# Substitutions in a minibinder against a Streptomyces DUF6919 domain-containing protein

Target sequence: MDRIWRDVRSIDELGGAMAGWLEGRIASQPGCSAGPDEETAPLVPVLARLNRRGFVTTCSQPGETGPAYDGQPWEQRAAVEGWISCRNPLLGPLIRRARGAGLIVTAYGPGRSIGPRRGLTVTRWGDEAHTGFGGRPRRFQRHAEMPGIGRGARTELRRHGVALAVIDPVWGRDTRLWPLLDRVIGYREHEPAAPTRTRVDH

Starting binder sequence: FVKARIFKIGDKYVAQIVYYDGDLQRNWQADDMDEEQLKEFLKEFIRLVKEDDEELIIEYFSGDEFEKFRPFRRRY

A model of the two together, with the target as the first chain:
Amino acid sequence: MDRIWRDVRSIDELGGAMAGWLEGRIASQPGCSAGPDEETAPLVPVLARLNRRGFVTTCSQPGETGPAYDGQPWEQRAAVEGWISCRNPLLGPLIRRARGAGLIVTAYGPGRSIGPRRGLTVTRWGDEAHTGFGGRPRRFQRHAEMPGIGRGARTELRRHGVALAVIDPVWGRDTRLWPLLDRVIGYREHEPAAPTRTRVDH
Amino acid sequence: FVKARIFKIGDKYVAQIVYYDGDLQRNWQADDMDEEQLKEFLKEFIRLVKEDDEELIIEYFSGDEFEKFRPFRRRY
């Protein structure tokens, strides 16, 4: 495993490393020895920005419908889940703005108990539930997910980590979730950077 | 219960962790582990599952079998 993962000291540093993995600068991460899945490629810019702002994403998928490999229906909700510090100022806005846009949020951790406790189905295969996102994390997720990350980051996840999921309930829709997340974190592609005398921490 | 599917792929190991919230299947993965990293991961994981008073099932597979479980791996 890359030494970078053992050296992260916080959720923010873990997010920085995950953004590097998403963007191809780091070859592997604790949960995946290859790059992101092919379907994730269009999401990499927004996912990397989220991770750099302290929402450490551990799973995501686009909204999609179509046949599975066996010809049966395959349906996906656009969804993202991961960990964010309860102290991150984006947590409240992420929850509030996503819910205001008709998205489903689960958030479980210090000071938060929001949304369906068991999570929500985000993938159907042959009209049967296949995969779920969100809900209240199991203890072993908080303590052992992303194995081998630095002790400082693990400690912060244990003490301050909120398991956060944001899910578009409309099957197949891929146009609402990602622009909303970018708007909440304050990303503006067309705005020029402030003059070098200005720094924005978000 | 909680299940750990262990795959040896070349000189490395992958652990696919499967569990349920009601009827809803969940999974995640620990990847790119050498033999010593796998032993340490399993030692800690077994301890955590026992602390949660859950049964743990460990299954070992060849790396050739990994593709049969591709639909059930965590999506990244």
């Amino acid at each position: 495993m890359d030494r970078i993962w053992r050296d992260v000291r916080s959720i923010d540093e873990l997010g920085g490393a995950m953004a590097g993995w998403l963007e191809g600068r780091i070859a592997s991460q604790p949960g995946c020895s290859a790059g992101p899945d092919e379907e994730t490629a269009p999401l990499v810019p927004v996912l990397a920005r989220l991770n750099r702002r302290g929402f450490v994403t551990t799973c995501s998928q686009p909204g999609e419908t179509g046949p599975a490999y066996d010809g049966q229906p395959w349906e996906q909700r656009a969804a993202v889940e991961g960990w964010i510090s309860c102290r991150n100022p984006l947590l409240g806005p992420l929850i509030r703005r996503a819910r205001g846009a008709g998205l489903i949020v689960t958030a479980y951790g210090p000071g938060r108990s929001i949304g369906p406790r068991r999570g929500l189905t985000v993938t159907r295969w042959g009209d049967e539930a296949h995969t779920g996102f969100g809900g209240r994390p199991r203890r072993f997720q908080r303590h052992a997910e992303m194995p081998g990350i630095g002790r400082g980051a693990r400690t912060e996840l244990r003490r301050h980590g909120v398991a956060l999921a944001v899910i578009d309930p409309v099957w197949g829709r891929d146009t609402r979730l990602w622009p909303l997340l970018d708007r909440v974190i304050g990303y503006r592609e067309h705005e020029p950077a402030a003059p070098t005398r200005t720094r924005v921490d978000h | 219960f909680v299940k750990a599917r262990i795959f040896k792929i070349g000189d490395k190991y992958v652990a696919q962790i499967v569990y349920y919230d009601g009827d809803l299947q969940r999974n995640w993965q620990a990847d790119d582990m050498d033999e010593e990293q796998l032993k340490e991961f399993l030692k800690e994981f077994i301890r955590l599952v026992k602390e949660d008073d859950e049964e743990l099932i460990i299954e070992y597979f060849s790396g050739d079998e990994f593709e049969k479980f591709r639909p059930f791996r965590r999506r990244y």

All structures and outcomes below were predicted by computation, and none was measured in the laboratory.

## 1. Gln25 to Met

The binder containing Gln25 to Met was predicted to bind about as tightly as the starting design. On the binder's third strand, glutamine had only grazed the target's His130, Thr131 and Gly132. Methionine lay against His130, and its backbone hydrogen-bonded to that of Gly132. Contacts elsewhere were both gained and lost, with no net benefit, and the starting design was kept.

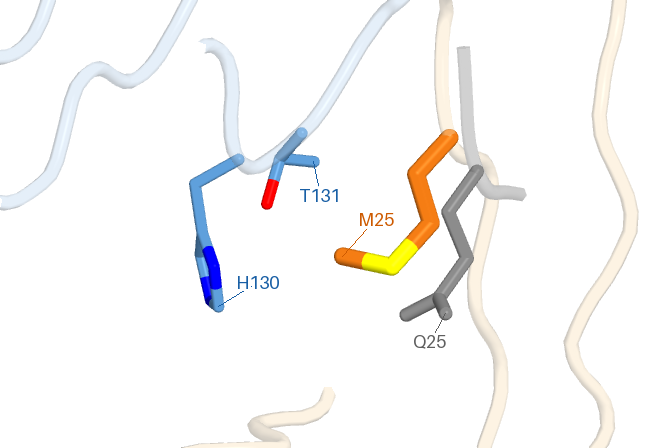
Gln25 to Met beside the target's His130 and Thr131, with the old side chain in gray, the new one in orange and target residues in blue. Each close-up shows one of several predicted models, with close polar atoms joined by dashes; only those that persist from model to model count as bonds in the text.

## 2. Glu51 to Asp

Once Glu51 to Asp was made, the predicted interaction was essentially preserved. Glutamate in the binder's first helix had formed a salt bridge with the target's Arg139, which the shorter aspartate scarcely reached. That bridge therefore appeared dispensable. The substitution was not adopted.

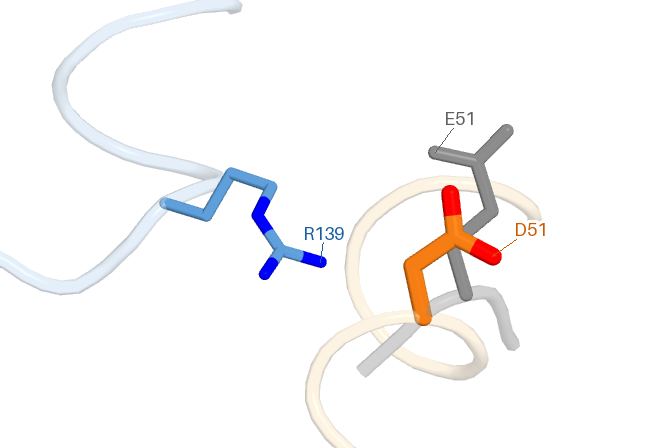
Glu51 to Asp near the target's Arg139.

## 3. Phe45 to Trp

Consider Phe45 to Trp, which was predicted to worsen binding. Phenylalanine in the binder's first helix had rested on the target's Phe140. The variant could not be placed on the target reliably, so its contacts were unknown, although the larger indole may have been too bulky for this site. The starting design remained the best so far.

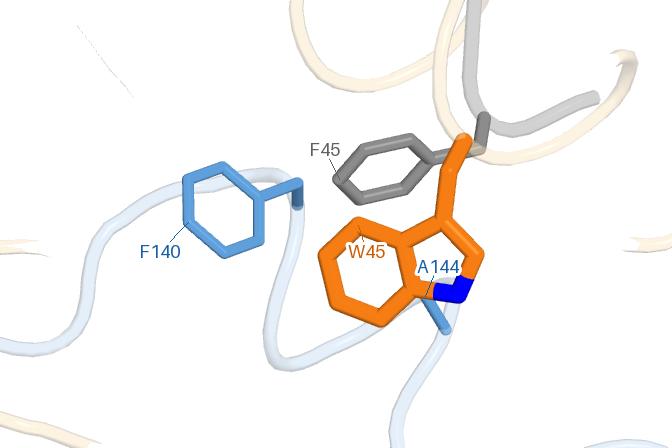
Phe45 to Trp with the target's Phe140 and Ala144.

## 4. Tyr20 to Phe, Leu48 to Asp and Glu51 to Gln

The sequence containing Tyr20 to Phe, Leu48 to Asp and Glu51 to Gln bound with about the same predicted tightness as the starting design. On the binder's second strand, Phe20 kept a backbone hydrogen bond to the target's Arg138, which needed no hydroxyl. In the helix, Asp48 touched the target's Arg139 and Phe140, where leucine had touched Phe140 and His143. Gln51 exchanged its salt bridge with Arg139 for packing and a backbone hydrogen bond. Gains and losses may have offset one another, and none of the three was retained.

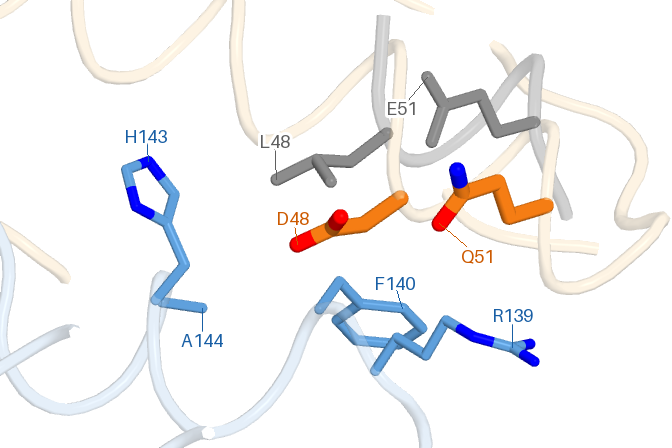
Leu48 to Asp and Glu51 to Gln with the target's Arg139, Phe140, His143 and Ala144.

## 5. Tyr76 to Gln

Once Tyr76 to Gln was made, the predicted interaction was greatly strengthened. The binder's C-terminal tyrosine had lain against the target's Trp21, Gly31, Cys32 and Thr58. Glutamine instead sat among the target's Trp21, Leu22 and Thr57 through Ser60, hydrogen-bonding to Ser60 and to both the side chain and backbone of Thr57. The backbone link to the target's Asp37 persisted.

A smaller side chain with a polar tip probably suited this pocket, where hydroxyl groups lay beside nonpolar surfaces. The binder's Trp28 also gained contacts with the target's Thr58, Cys59 and Ala144. This variant became the best design so far.

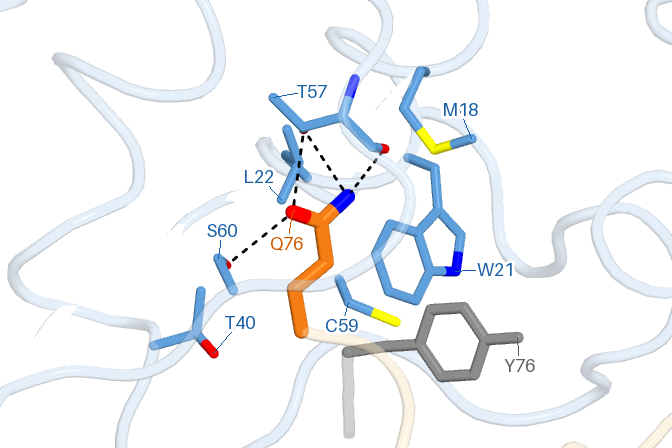
Tyr76 to Gln among the target's Met18, Trp21, Leu22, Thr40, Thr57, Cys59 and Ser60.

## 6. Asp21 to Glu, Glu44 to Lys and Arg73 to Val

Consider Asp21 to Glu, Glu44 to Lys and Arg73 to Val, which together were predicted to worsen binding sharply. On the second strand, Glu21 kept the salt bridge to the target's Arg138 but lost contact with Arg118. In the helix, Lys44 hydrogen-bonded to the backbone of the target's His143, against which glutamate had packed. In the C-terminal tail, Val73 found no stable partner, whereas arginine had paired with the target's Glu39. Losing that charge pair may have mattered, but the effects could not be separated. All three were discarded.

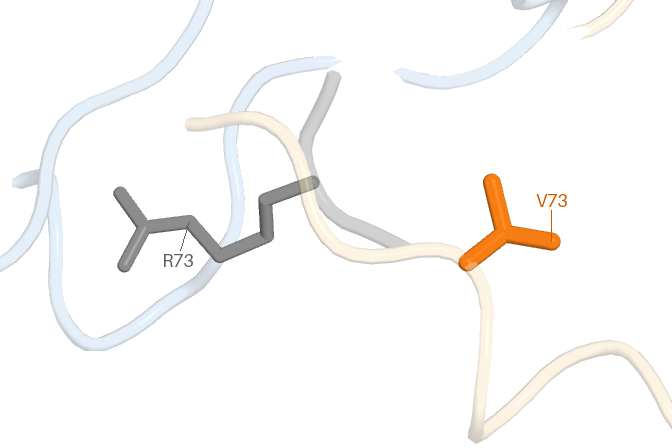
Arg73 to Val, with the old binder laid onto the new pose and no target residue close enough to be drawn.

## 7. Val2 to Ala, Asp21 to Leu and Arg75 to Trp

The sequence containing Val2 to Ala, Asp21 to Leu and Arg75 to Trp was predicted to bind far more loosely than the best design so far. On the first strand, Ala2 lost valine's contact with the target's Phe140. Uncharged Leu21 gave up the salt bridge to the target's Arg138. In the tail, Trp75 still lay against the target's Gln29 and Cys32, but lacked arginine's hydrogen bonds to Gln29 and to the backbones of Pro30, Gly31 and Glu145. Any of these losses could have contributed, and the set was dropped.

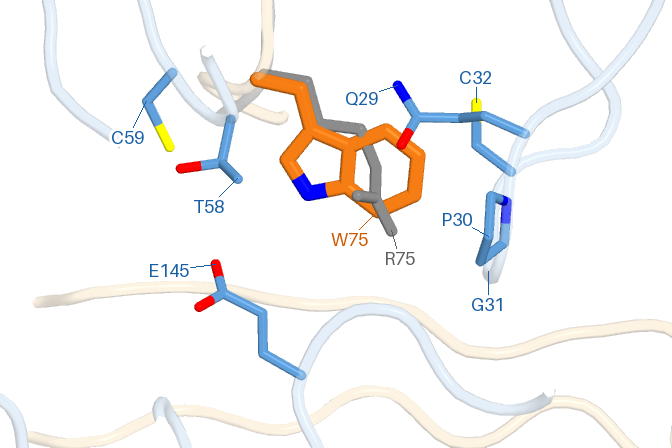
Arg75 to Trp with the target's Gln29, Pro30, Gly31, Cys32, Thr58, Cys59 and Glu145.

## 8. Gly22 to Leu, Leu48 to Phe and Arg74 to Lys

Once Gly22 to Leu, Leu48 to Phe and Arg74 to Lys were made, the predicted interaction was severely undermined. Leu22 pressed on the target's Arg118, which glycine had only brushed. Phe48 kept contact with the target's Phe140 and His143 but lost Arg139. Position 74 touched the target only lightly with either side chain. These contacts did not account for so large a drop, although leucine might have strained the loop at position 22, or phenylalanine crowded the helix face. None was carried forward.

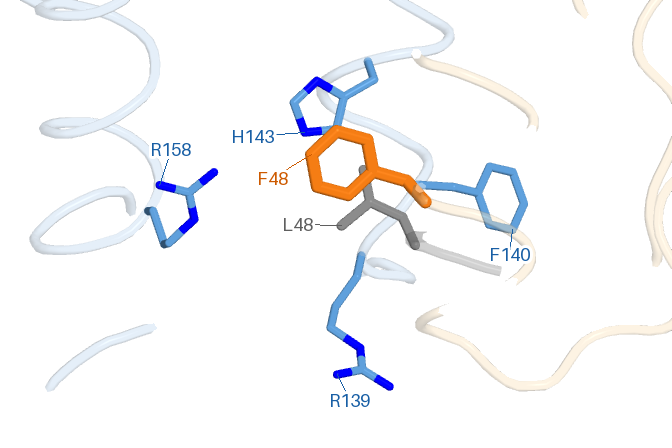
Leu48 to Phe with the target's Arg139, Phe140, His143 and Arg158.

## 9. Tyr19 to Phe, Leu24 to Ile and Phe45 to Leu

Consider Tyr19 to Phe, Leu24 to Ile and Phe45 to Leu, which together were predicted to improve binding. On the second strand, Phe19 kept tyrosine's contacts with the target's Arg138 and Phe140. Ile24, whose branched side chain suits a strand, settled on the target's Leu120 and Thr121, which leucine had only skimmed. Leu45 stayed on Phe140 and also reached the target's His143.

Nearby, the binder's Asp21 gained a salt bridge with the target's Arg118, while Gln25 and Asn27 hydrogen-bonded to the target's backbone at Gly132 and His130, respectively. A closer fit along the third strand was a plausible cause, but no single substitution could be credited. All three entered the best design so far.

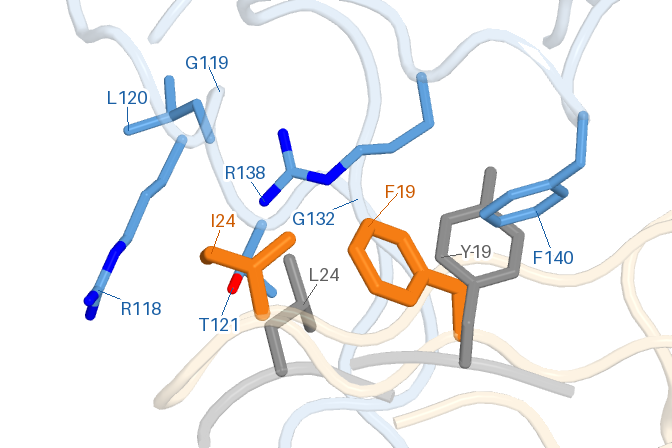
Leu24 to Ile and Tyr19 to Phe with the target's Arg118, Gly119, Leu120, Thr121, Gly132, Arg138 and Phe140.

## 10. Arg74 to Lys

The sequence containing Arg74 to Lys alone bound with essentially unchanged predicted tightness. Arginine in the tail had rested on the target's Asp37, while lysine, also positive, only grazed Asp37 and Cys59. This tolerance suggested that the drop in step 8 arose from the other substitutions, although the background differed. Arg74 was retained.

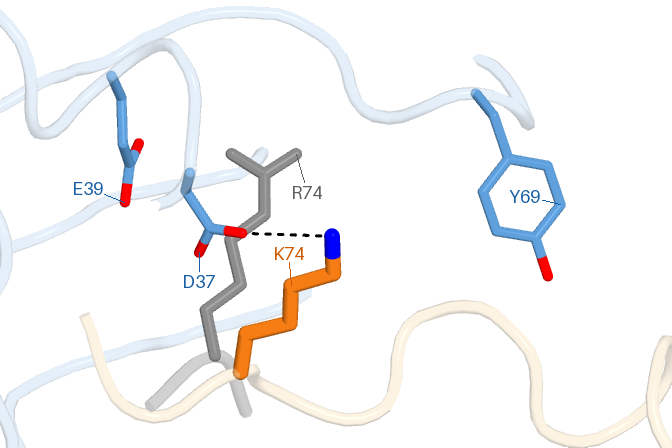
Arg74 to Lys near the target's Asp37, Glu39 and Tyr69.

## 11. Asp23 to Gly, Gln25 to Met and Glu54 to Leu

Once Asp23 to Gly, Gln25 to Met and Glu54 to Leu were made, the predicted interaction remained about as strong. Gly23 lost a marginal loop contact with the target's Ala129, and Met25 again lay on the target's His130. In the loop after the first helix, Leu54 traded a salt bridge with the target's Arg138 for nonpolar contact with Phe140, perhaps an even exchange. The set was not adopted.

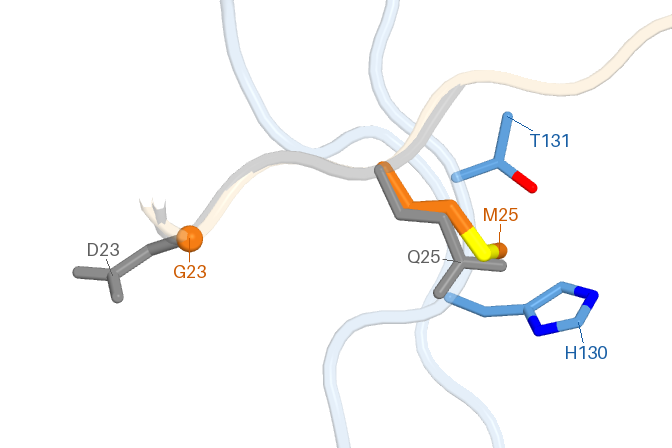
Gln25 to Met and Asp23 to Gly with the target's His130 and Thr131.

## 12. Arg26 to Ala

Consider Arg26 to Ala, which was predicted to weaken binding greatly. From the third strand, arginine had hydrogen-bonded to the target's backbone at Arg118 and Gly134. Alanine could make neither bond and hardly reached the target's Gly132. The binder's Ile24, Asn27 and Trp28 also lost contacts, suggesting that the long hydrogen-bond donor had anchored the whole strand. Arg26 was kept.

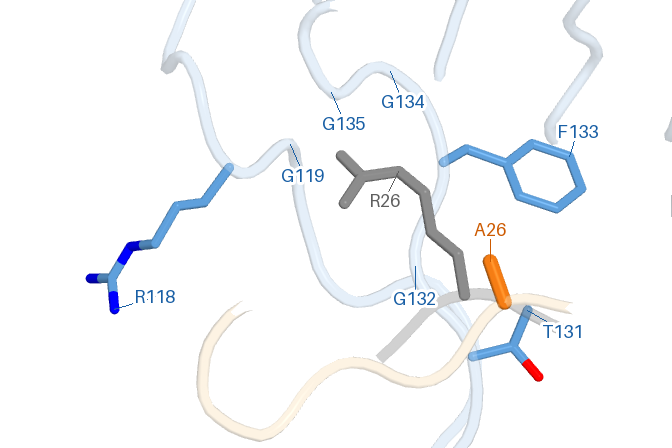
Arg26 to Ala with the target's Arg118, Gly119 and Thr131 through Gly135.

## 13. Arg70 to Lys, Pro71 to His and Gln76 to His

The sequence containing Arg70 to Lys, Pro71 to His and Gln76 to His was predicted to bind about as tightly as the best design so far. In the tail, Lys70 lost a faint contact with the target's Trp125. His71 stayed on the target's Tyr69 but lost Trp125 and a backbone hydrogen bond to His130. His76 reproduced glutamine's hydrogen bonds to the target's Thr57 and Ser60 and also reached Thr40 and Leu47, consistent with a pocket that suited medium-sized polar side chains. None was retained.

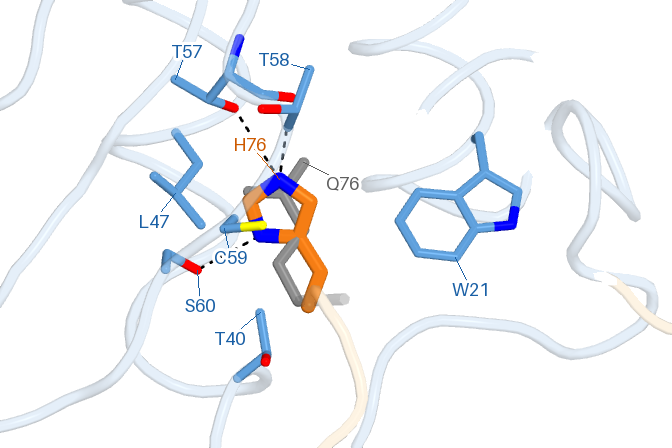
Gln76 to His among the target's Trp21, Thr40, Leu47, Thr57, Thr58, Cys59 and Ser60.

## 14. Glu44 to Lys

Once Glu44 to Lys was made by itself, the predicted interaction was preserved. Both side chains lay against the target's His143, so charge seemed unimportant at this helix position. Although the background differed, this pointed to Asp21 to Glu, Arg73 to Val or both as the cause of the drop in step 6. Glu44 stayed in place.

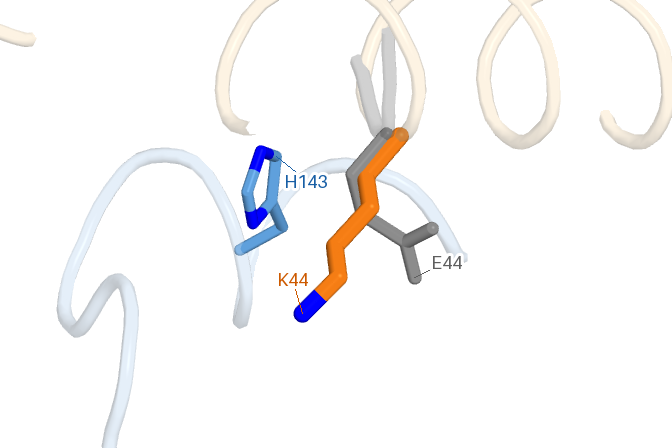
Glu44 to Lys beside the target's His143.

## 15. Asp31 to Gln

Consider Asp31 to Gln, which was predicted to worsen binding. In the loop after the third strand, aspartate had hydrogen-bonded to both the side chain and backbone of the target's Ser33. Glutamine kept the contacts with the target's Gly31 and Cys32 but lost both Ser33 bonds, probably because they required a short, compact acceptor. The substitution was rejected.

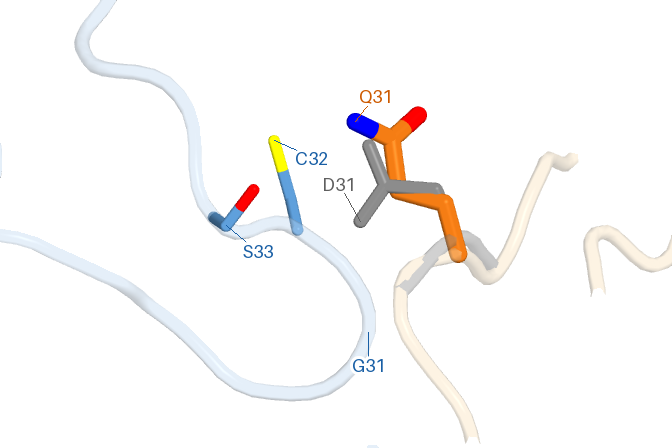
Asp31 to Gln with the target's Gly31, Cys32 and Ser33.

## 16. Gln25 to Met

The sequence containing Gln25 to Met, now on the best design so far, bound with little change in predicted tightness. Methionine added contact with the target's His130, but both residues made the same backbone hydrogen bond to Gly132. The position appeared to contribute mainly through its main chain, and Gln25 was kept.

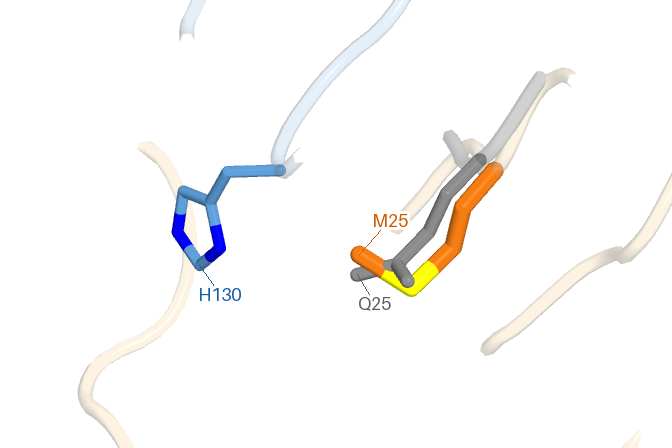
Gln25 to Met beside the target's His130.

## 17. Phe72 to Ile

Once Phe72 to Ile was made, the predicted interaction stayed much the same. Phenylalanine in the tail had only brushed the target's His130, and isoleucine made no lasting contact, so there was probably little to lose. The substitution was not adopted.

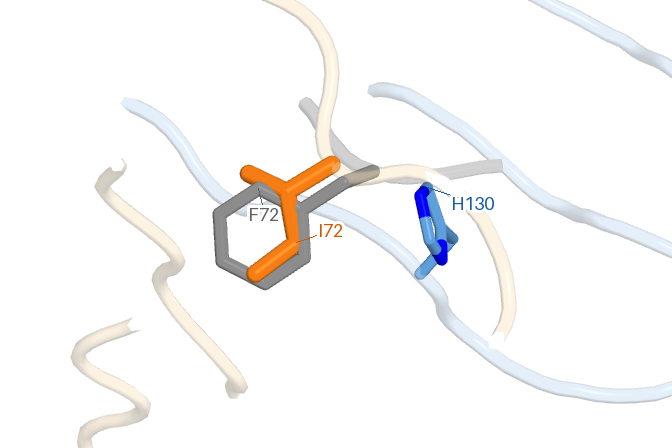
Phe72 to Ile near the target's His130.

## Final design and the target's preferences

The best design overall came from step 9 and carried Tyr19 to Phe, Leu24 to Ile, Phe45 to Leu and Tyr76 to Gln. Its interface was modelled with confidence, and it was predicted to bind far better than the starting design.

Final binder sequence: FVKARIFKIGDKYVAQIVFYDGDIQRNWQADDMDEEQLKEFLKELIRLVKEDDEELIIEYFSGDEFEKFRPFRRRQ

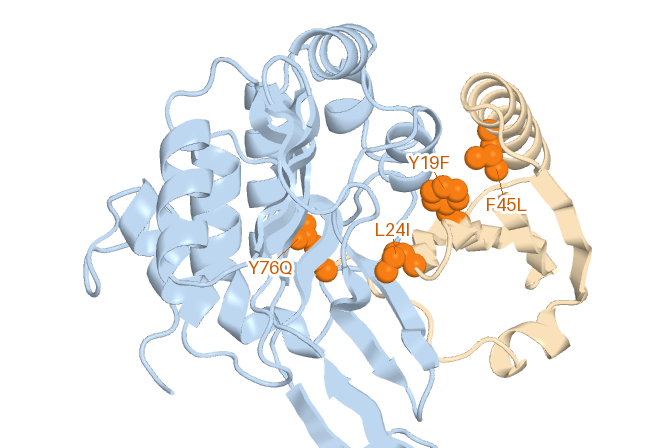
The final complex, with the target in pale blue, the binder in pale orange and the side chains that differ from the start as orange spheres.

The predictions favored three polar anchors on the binder, each supported by a single substitution. Position 76 called for a medium-sized polar side chain bonding to the target's Thr57 and Ser60, with glutamine far ahead of tyrosine and histidine apparently comparable to glutamine. Position 26 called for arginine reaching the target's backbone, and position 31 for aspartate at the target's Ser33.

The favored design also surrounded the target's Phe140 with the binder's Val2, Phe19, Trp28, Leu45, Leu48 and Val49, and placed Ile24 on the target's Leu120 and Thr121. Binder positions 25, 44, 51, 72 and 74 tolerated the replacements tried but gained nothing from them.

The predictions argued against truncating the binder's Arg26, replacing Asp31 with glutamine or enlarging position 45 to tryptophan. Less certainly, because they were changed only in combinations, they favored keeping the binder's Asp21 beside the target's arginines, Gly22 in its loop, and Arg73 and Arg75 in the tail.